Side-chain swaps in a minibinder against a bacterial nicotinate-nucleotide adenylyltransferase

The site on this probable nicotinate-nucleotide adenylyltransferase posed a problem of mixed chemistry. Exposed backbone, histidines and serines lay alongside hydrophobic side chains and charges of both signs, and a binder had to cover them while replacing the hydrogen bonds they would otherwise make with water. All structures and outcomes here were computed, and none was measured at the bench.

Target sequence: MSEQQRIGVFGGTFDPIHEAHVRIANAALNQMRLDKVLFVVAAHPPHKSRRKLHASAEERLAMVEAALADEPRFEASRVELDREGPSYTAETLEILQQQHPAATLFLILGLDSLVDLPKWRDPERILAVAHLLVAPRPGSYQIPAVLDGRYTLLDLEPVEVSSTEVRNRAANREPYEELLPPPVRRYVKKHGTYES

Starting binder: MTDTERQYQRIEEILAQAESVADLDEWQLYELFDIMEELLVDMDLGGNFYTFEEFLGGGEVIEHLINKRLPPEYRERYRRLQRELWEALKRR

Predicted complex (target, then binder):
């Protein structure tokens, strides 16, 4: 019989996926002995691609797939892209639990998101389905006591890269390729994804 | 120039393309939404905790973020833009 899987869930726009995303996923995979990490590509409103500052959902998914190609325990997920209606993290986690009924789910998020999580929509639904794996962020944070025992802080150095920084550098013709995993560099170079 | 100042400059560039927020086209309205979201929320390492309707409709969480993340001199302008953007998008 199959053993219970330990599945990380890493949601993001991934516009584009960059080195910090991969480092965080590797830390989660190794430190929590996960069997896989699902990279859940967030839906955007359909109009975000107008100025080529943002990649389309299919372009973002393609870049994620390229970044993950050499790690079989990482997988891109279309679960939010294939849905109609709201794509809340609580709902996404419940759907993934239905798709993996025996799995233990681990939600990967940034420390800045963690400290505000009790104020967002449906925090108890999130906590009922998943254990939280928290990526460190630059700065000082006071974690609400209500989260005690509900999270694990991943052991890695905070990384300063963000997708917004990558897009802004590309738009301004500043060097950005070193912030991306090599397969993603090749993708954006080939397609001119963030270049006008 | 700080990232916040740069983002507000882009907001002003968008707003200059029409006489009011209500007159912006759909693409301009979503660009304005994206900038306003990026001013309050780091979407890079987080999940989806709200819809853009919930974001623009306001409430305790969004008000908390305005007061936490924005310099005081930008807060009232942000709130005004939030209301105008909400009304413009609601009609669509």
């Amino acid at each position: 019989m199959s053993e219970q899987q330990r599945i990380g869930v890493f949601g993001g726009t991934f516009d584009p996926i960059h080195e910090a995303h991969v480092r965080i996923a590797n830390a989660a995979l190794n430190q929590m002995r996960l069997d896989k990490v699902l990279f859940v590509v967030a839906a955007h409103p359909p109009h975000k691609s107008r100025r080529k500052l943002h990649a389309s959902a299919e372009e973002r998914l393609a870049m994620v797939e390229a970044a993950l190609a050499d790690e079989p325990r990482f997988e891109a997920s279309r679960v939010e892209l294939d849905r109609e209606g709201p794509s809340y993290t609580a709902e996404t986690l419940e759907i993934l639990q239905q798709q993996h009924p025996a799995a233990t789910l681990f939600l990967i998020l940034g420390l800045d998101s963690l400290v505000d999580l009790p104020k967002w929509r449906d925090p108890e639904r999130i906590l009922a389905v998943a254990h939280l794996l928290v990526a460190p962020r630059p700065g000082s944070y006071q974690i609400p006591a209500v989260l005690d025992g509900r999270y694990t802080l991943l052991d890695l150095e905070p990384v300063e890269v963000s997708s917004t920084e990558v897009r802004n550098r590309a738009a301004n013709r500043e060097p950005y390729e070193e912030l991306l995993p090599p397969p993603v560099r090749r993708y954006v170079k080939k397609h001119g994804t963030y270049e006008s | 120039m700080t990232d916040t100042e740069r983002q507000y400059q882009r907001i002003e560039e968008i707003l200059a393309q029409a006489e009011s927020v209500a007159d912006l086209d759909e693409w301009q309205l979503y660009e304005l939404f994206d900038i306003m979201e990026e001013l309050l929320v780091d979407m890079d390492l987080g999940g989806n905790f709200y819809t853009f309707e919930e974001f623009l409709g306001g409430g305790e969480v969004i008000e908390h973020l305005i007061n936490k993340r924005l310099p005081p001199e930008y807060r009232e302008r942000y709130r005004r833009l939030q209301r105008e953007l909400w009304e413009a998008l609601k009609r669509r």

Each mutant was built from, and compared with, the best design up to that point, called the incumbent.

The first mutant was p.Glu37Asp + p.Arg69Gln. Binder Glu37, in helix 2, had grazed target Lys48, while Arg69, in helix 4, had formed a salt bridge with target Asp116. The pair gave a predicted loss and was dropped. The binder could not be placed reliably, so the missing positive charge was only a possible explanation.

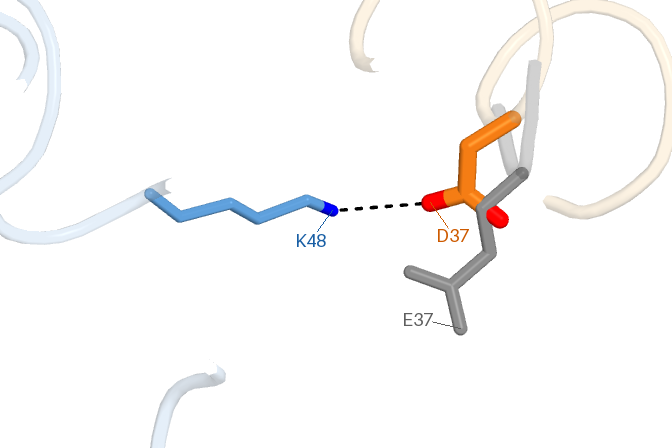
The p.Glu37Asp swap beside target Lys48, with the old side chain gray, the new one orange and the target blue. Here and below, any dashes link polar atoms that lie close in one sampled model; the text follows the consensus of the predictions, so the two can differ.

The swap p.Trp27Asp removed a helix 2 indole that had rested against target Arg50. Predicted binding was essentially unchanged, and the incumbent stayed. Aspartate only brushed Arg50, while binder Phe49 picked up contact with target Thr89. The indole's packing apparently contributed little.

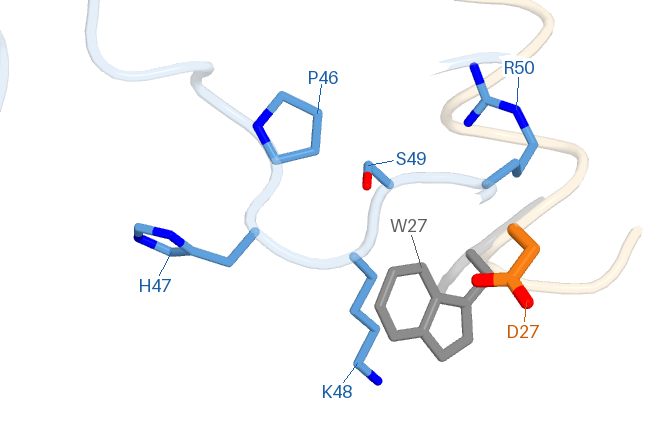
The p.Trp27Asp swap along the target loop from Pro46 to Arg50.

In the binder's central loop, between helices 2 and 3, p.Asp44Tyr replaced a residue that had hydrogen-bonded to target His18 and Ser163, including the serine's backbone, and touched Ser162. This mutant was a far poorer predicted binder and was set aside. No dependable pose emerged. A bulky neutral ring probably could not stand in for a compact carboxylate among these hydrogen-bond donors.

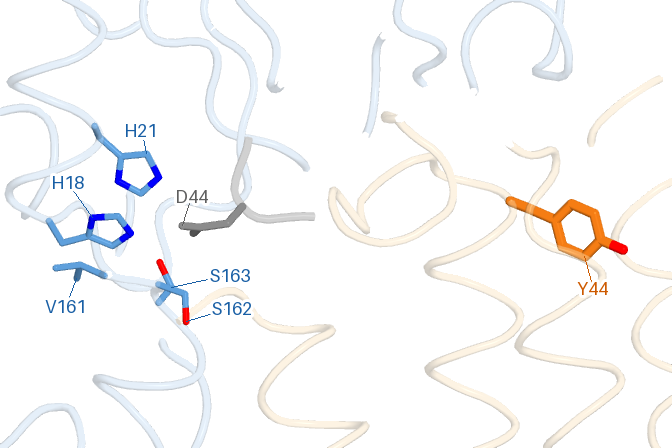
The p.Asp44Tyr swap overlaid on the incumbent's pose, near target His18, His21 and Ser163.

The same loop was altered by p.Asn48Asp + p.Tyr50Asn. Asn48 had hydrogen-bonded to target Ser87 and Thr89, and Tyr50 had leaned on target Trp120. Together the swaps were predicted to diminish binding, and neither was kept. The resulting geometry was uncertain, and losing either the amide or the aromatic packing could have been responsible.

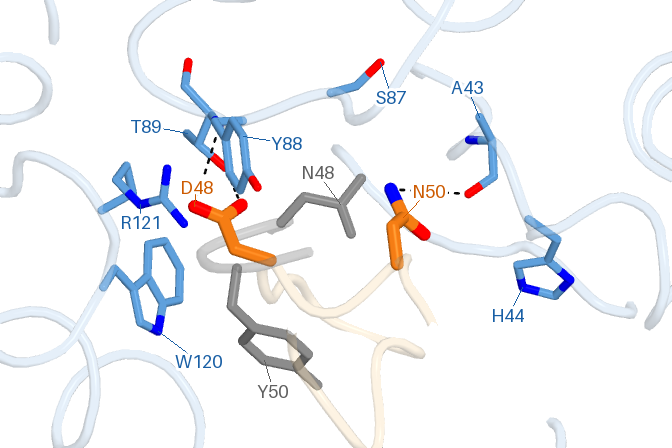
The p.Asn48Asp + p.Tyr50Asn pair near target Ser87, Thr89 and Trp120.

In helix 4, p.Lys68Met neutralized a residue that had paired with target Asp116. The prediction held level, leaving the incumbent in place. Methionine found no lasting partner, although binder Phe52 now met target His47. The lysine's salt bridge therefore seemed dispensable.

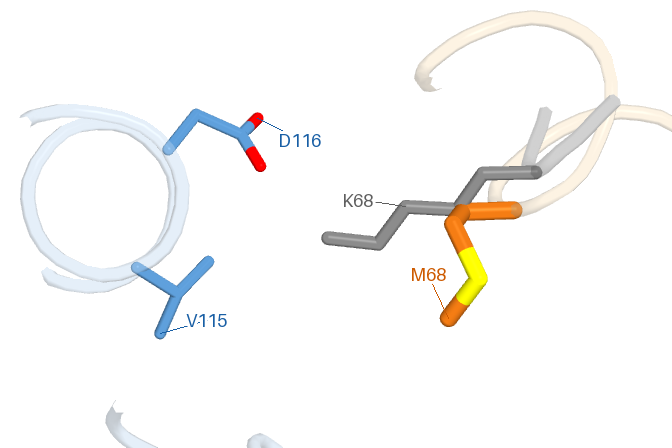
The p.Lys68Met swap beside target Val115 and Asp116.

With p.Lys68Arg, that same partner of target Asp116 exchanged its amine for a guanidinium group. The result was a predicted gain and a new incumbent. Arginine retained the salt bridge, lay against target Val115 and hydrogen-bonded to the backbone of Asp112. Binder Leu65 also reached target Asp116, while binder Phe49, Thr51 and Val61 lost some packing. Given the neutral methionine result, the benefit probably came from arginine's added contacts more than from charge alone.

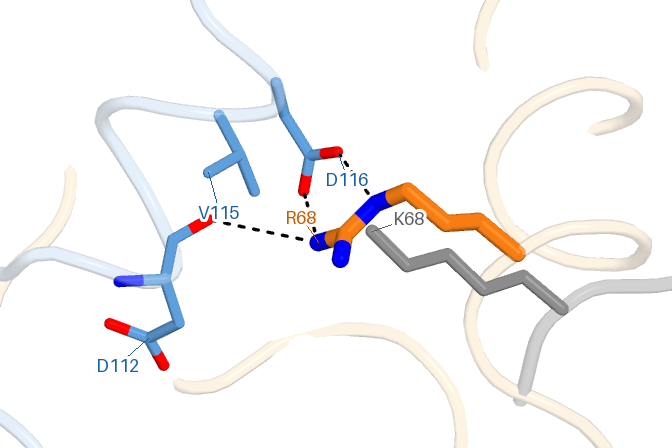
The p.Lys68Arg swap with target Asp112, Val115 and Asp116.

Back in the central loop came p.Asn48Glu + p.Phe49Gln. Asn48 had still bonded to target Ser87 and Thr89, and Phe49 had sat against target Trp120. This better predicted binder became the incumbent. Glu48 lay against target Tyr88 and Trp120 and hydrogen-bonded to Thr89, while Gln49 bonded to target Glu80. Binder Met43 and Gly46 gained backbone-to-backbone bonds with target Thr13 and Gly11, respectively. The loop may have seated more snugly, but neither swap could be credited alone.

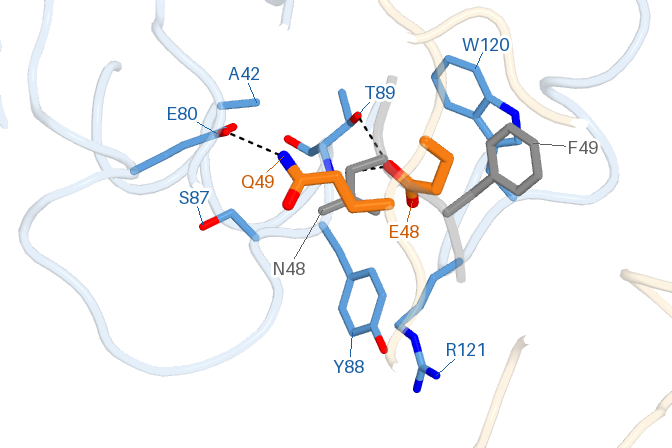
The p.Asn48Glu + p.Phe49Gln pair among target Glu80, Tyr88, Thr89 and Trp120.

The helix 3 swap p.Phe52Glu changed a residue with no persistent target contact in the incumbent. It was predicted to boost binding and was carried forward. Glutamate likewise had no steady partner. Elsewhere, binder Tyr30 met target Arg50, binder Asp34 traded target His47 for Lys48 and His54, and binder Gln49 released target Glu80. The contacts gave no clear explanation, and the effect may have been indirect.

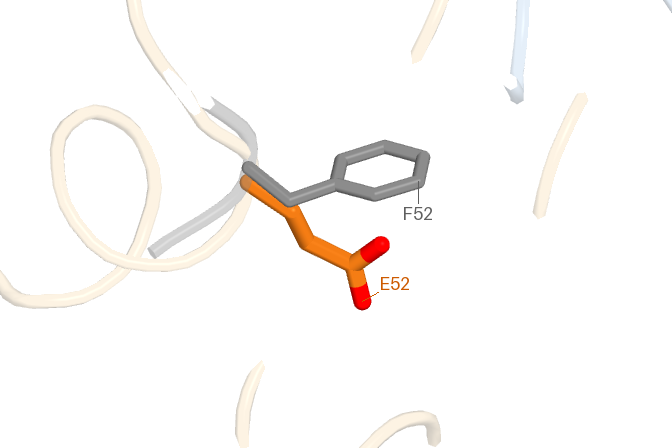
The p.Phe52Glu swap, with no target residue near enough to draw.

The swap p.Gly46Gln added a side chain where the loop's backbone had hydrogen-bonded to target Gly11 and Ser113. A large predicted loss followed, so glycine stayed. The mutant had no well-defined placement. Such a close backbone approach probably left no room for glutamine, or required a conformation that glycine adopts more easily.

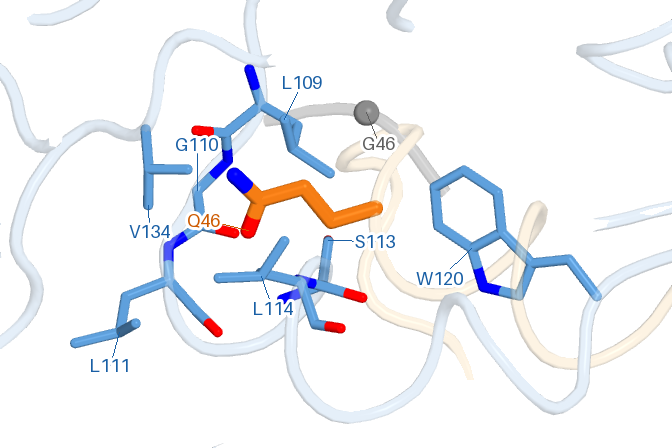
The p.Gly46Gln swap overlaid on the incumbent's pose, near target Gly110, Ser113 and Trp120.

Two regions changed in p.Glu48Phe + p.Arg68Asp. Glu48 had engaged target Tyr88, Thr89, Trp120 and Arg121, and Arg68 had held target Asp112, Val115 and Asp116. The mutant was a poorer predicted binder and was not retained. Phenylalanine touched only Trp120, aspartate made no stable contact, and binder Met43 lost its backbone bond to target Thr13. Both the forfeited hydrogen bonds and an acid facing an acidic patch were plausible costs.

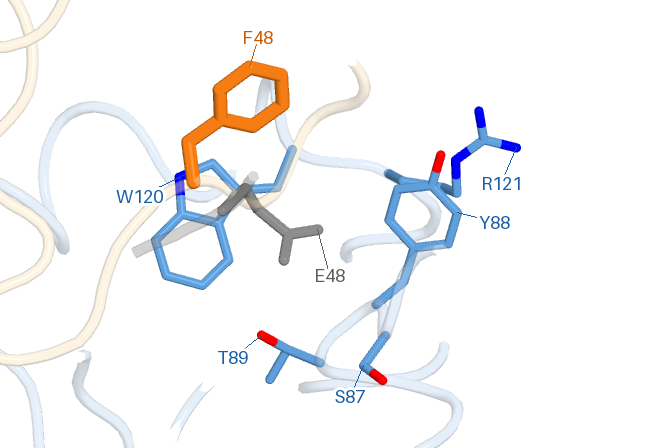
The p.Glu48Phe swap near target Tyr88, Thr89, Trp120 and Arg121.

In p.Asp3Ala + p.Glu54Tyr, the helix 1 aspartate had only skimmed target Asn168, whereas the helix 3 glutamate had formed a salt bridge with target Arg121. Predicted binding diminished sharply, and both swaps were discarded. No trustworthy complex was obtained. The change to Glu54 seemed the likelier cause, although it was not tested separately.

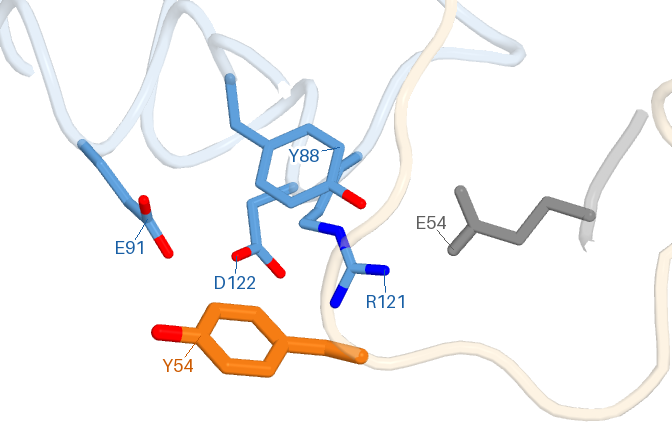
The p.Glu54Tyr swap overlaid on the incumbent's pose, near target Tyr88 and Arg121.

The swap p.Asp44Asn put an amide in place of the loop carboxylate, at a residue by then hydrogen-bonded to target His18, His21 and Ser163. The predicted loss was large, and aspartate remained. Asparagine bonded to target Thr13 and Ser163 and kept its backbone bond to His21, but lost His18 and the Ser163 backbone. Neighboring binder Leu45 and Gly46 also shed contacts. Since a similarly sized amide and a large ring both fared badly, the carboxylate itself appeared to matter.

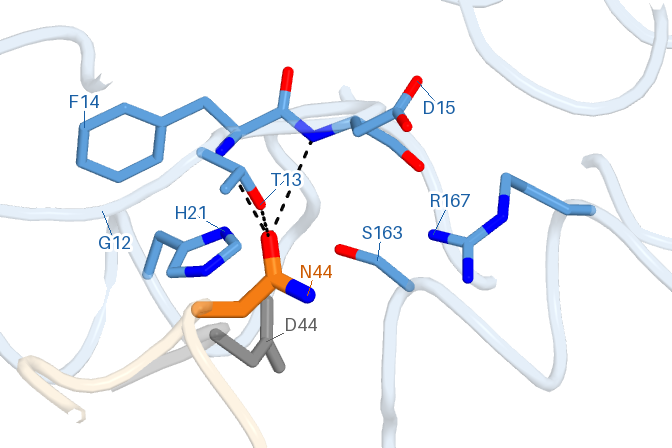
The p.Asp44Asn swap near target Thr13, His21 and Ser163.

Next came p.Asp34Ala + p.Arg69Glu. Asp34, in helix 2, had paired with target Lys48 and hydrogen-bonded to His54, while Arg69 had engaged target Asp116 and the backbone of Asp112. The combination was predicted to diminish binding greatly and went no further. Its pose was unresolved. Removing one salt bridge and turning another into a likely repulsion could each have contributed.

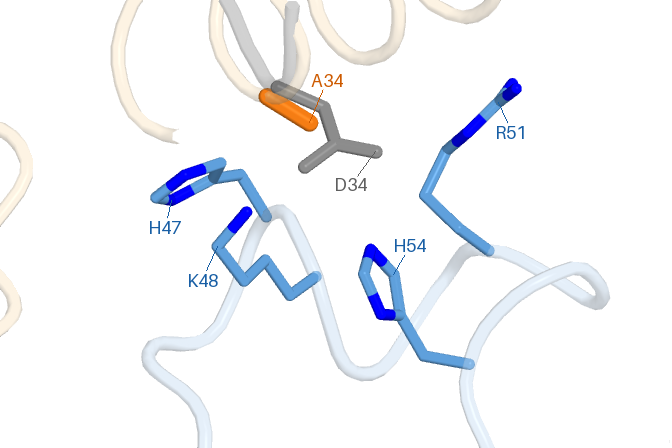
The p.Asp34Ala swap overlaid on the incumbent's pose, near target Lys48 and His54.

The mutant p.Leu45Tyr + p.Gln49Lys returned to the central loop. Leu45 had nestled against target Phe10, Ile24, Gly110 and Arg137, and Gln49 had bonded to the target backbone at Ala43 and Ser87. A predicted gain made this the incumbent. Tyr45 preserved leucine's backbone bonds to target Gly110 and Ser113, fitted against His18, Ala20, Ile24 and Arg137, and hydrogen-bonded to the backbone of Val161. Lys49 formed a salt bridge with target Glu80 and still held Ser87. A hydroxyl-bearing ring in a partly polar pocket, the new charge pair, or both may have outweighed contacts lost elsewhere.

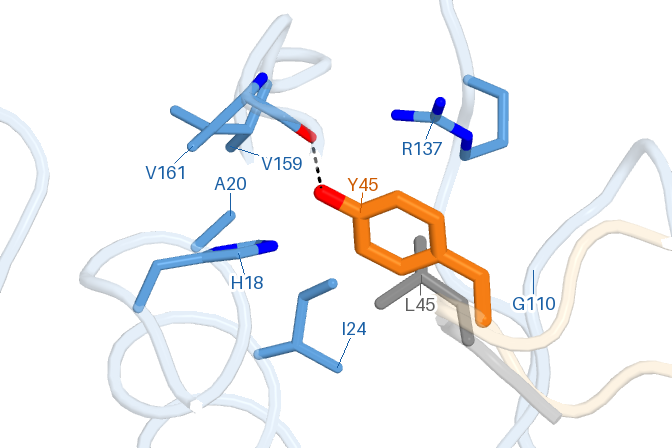
The p.Leu45Tyr swap among target His18, Ala20, Ile24, Arg137 and Val161.

The pair p.Glu54Asp + p.Leu65Ile altered helices 3 and 4. Glu54 had contacted target Tyr88 and Arg121, and Leu65 had rested on target Asp116. The outcome was a predicted loss, so the incumbent stood. Isoleucine maintained the Asp116 contact, while aspartate still hydrogen-bonded to Tyr88 but lost its packing there and the Arg121 salt bridge. The shorter acid probably lacked reach, though isoleucine's branching could also have counted.

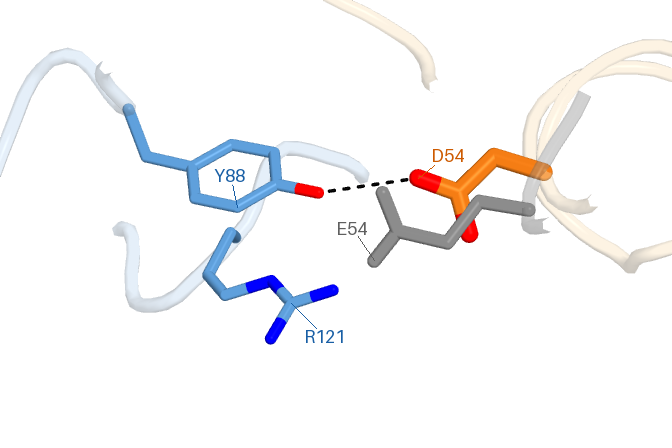
The p.Glu54Asp swap beside target Tyr88 and Arg121.

With p.Tyr45Thr, a small branched residue replaced the loop ring that had lain among target His18, Ala20, Ile24 and Arg137. It made a much poorer predicted binder and was rejected. The binder adopted a different pose, in which threonine had no consistent target contact. Leucine and tyrosine had both occupied this pocket, suggesting that sufficient hydrophobic bulk anchored the loop.

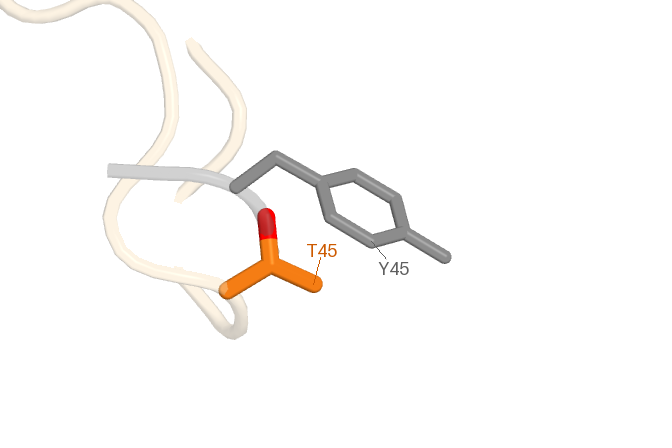
The p.Tyr45Thr swap with the incumbent overlaid on the mutant's pose and no target residue within drawing range.

The best design overall carried p.Leu45Tyr + p.Asn48Glu + p.Phe49Lys + p.Phe52Glu + p.Lys68Arg. It was a far better predicted binder than the start, and its interface was modelled with confidence.

Final binder: MTDTERQYQRIEEILAQAESVADLDEWQLYELFDIMEELLVDMDYGGEKYTEEEFLGGGEVIEHLINRRLPPEYRERYRRLQRELWEALKRR

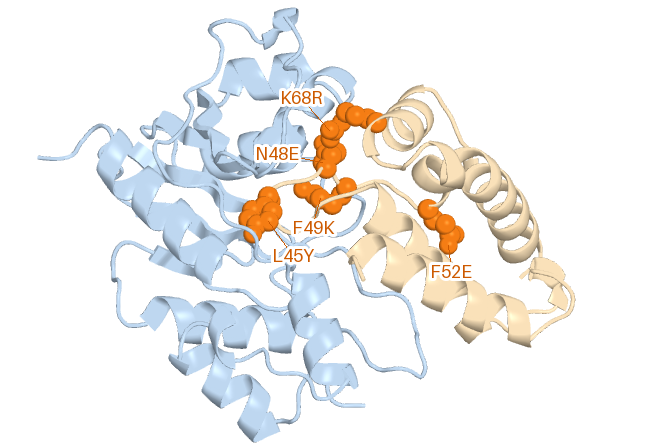
The final complex, with the target pale blue, the binder pale orange and side chains differing from the start as orange spheres.

Above all, the predictions favored a central loop fitted closely to the target's backbone. That meant a carboxylate at binder position 44 for target His18, His21 and Ser163, a large pocket-filling residue at binder position 45 near target Ile24, and glycine at binder position 46. Binder Glu48 suited target Tyr88, Thr89 and Trp120, and binder Lys49 complemented target Glu80, although Glu48, Lys49 and Tyr45 each arrived in a double swap.

Around that loop, the predictions favored arginines at binder positions 68 and 69 facing target Asp112 and Asp116, and an acid at binder position 54 long enough to reach target Arg121. The evidence for positions 54 and 69 came only from paired swaps. Glutamate was preferred to phenylalanine at binder position 52 for unclear reasons, and position 27 tolerated losing its ring. The changes to avoid in the binder were neutralizing Asp44, shrinking residue 45 and enlarging Gly46, and probably also shortening Glu54 or presenting acids to the target's Asp112 and Asp116 patch.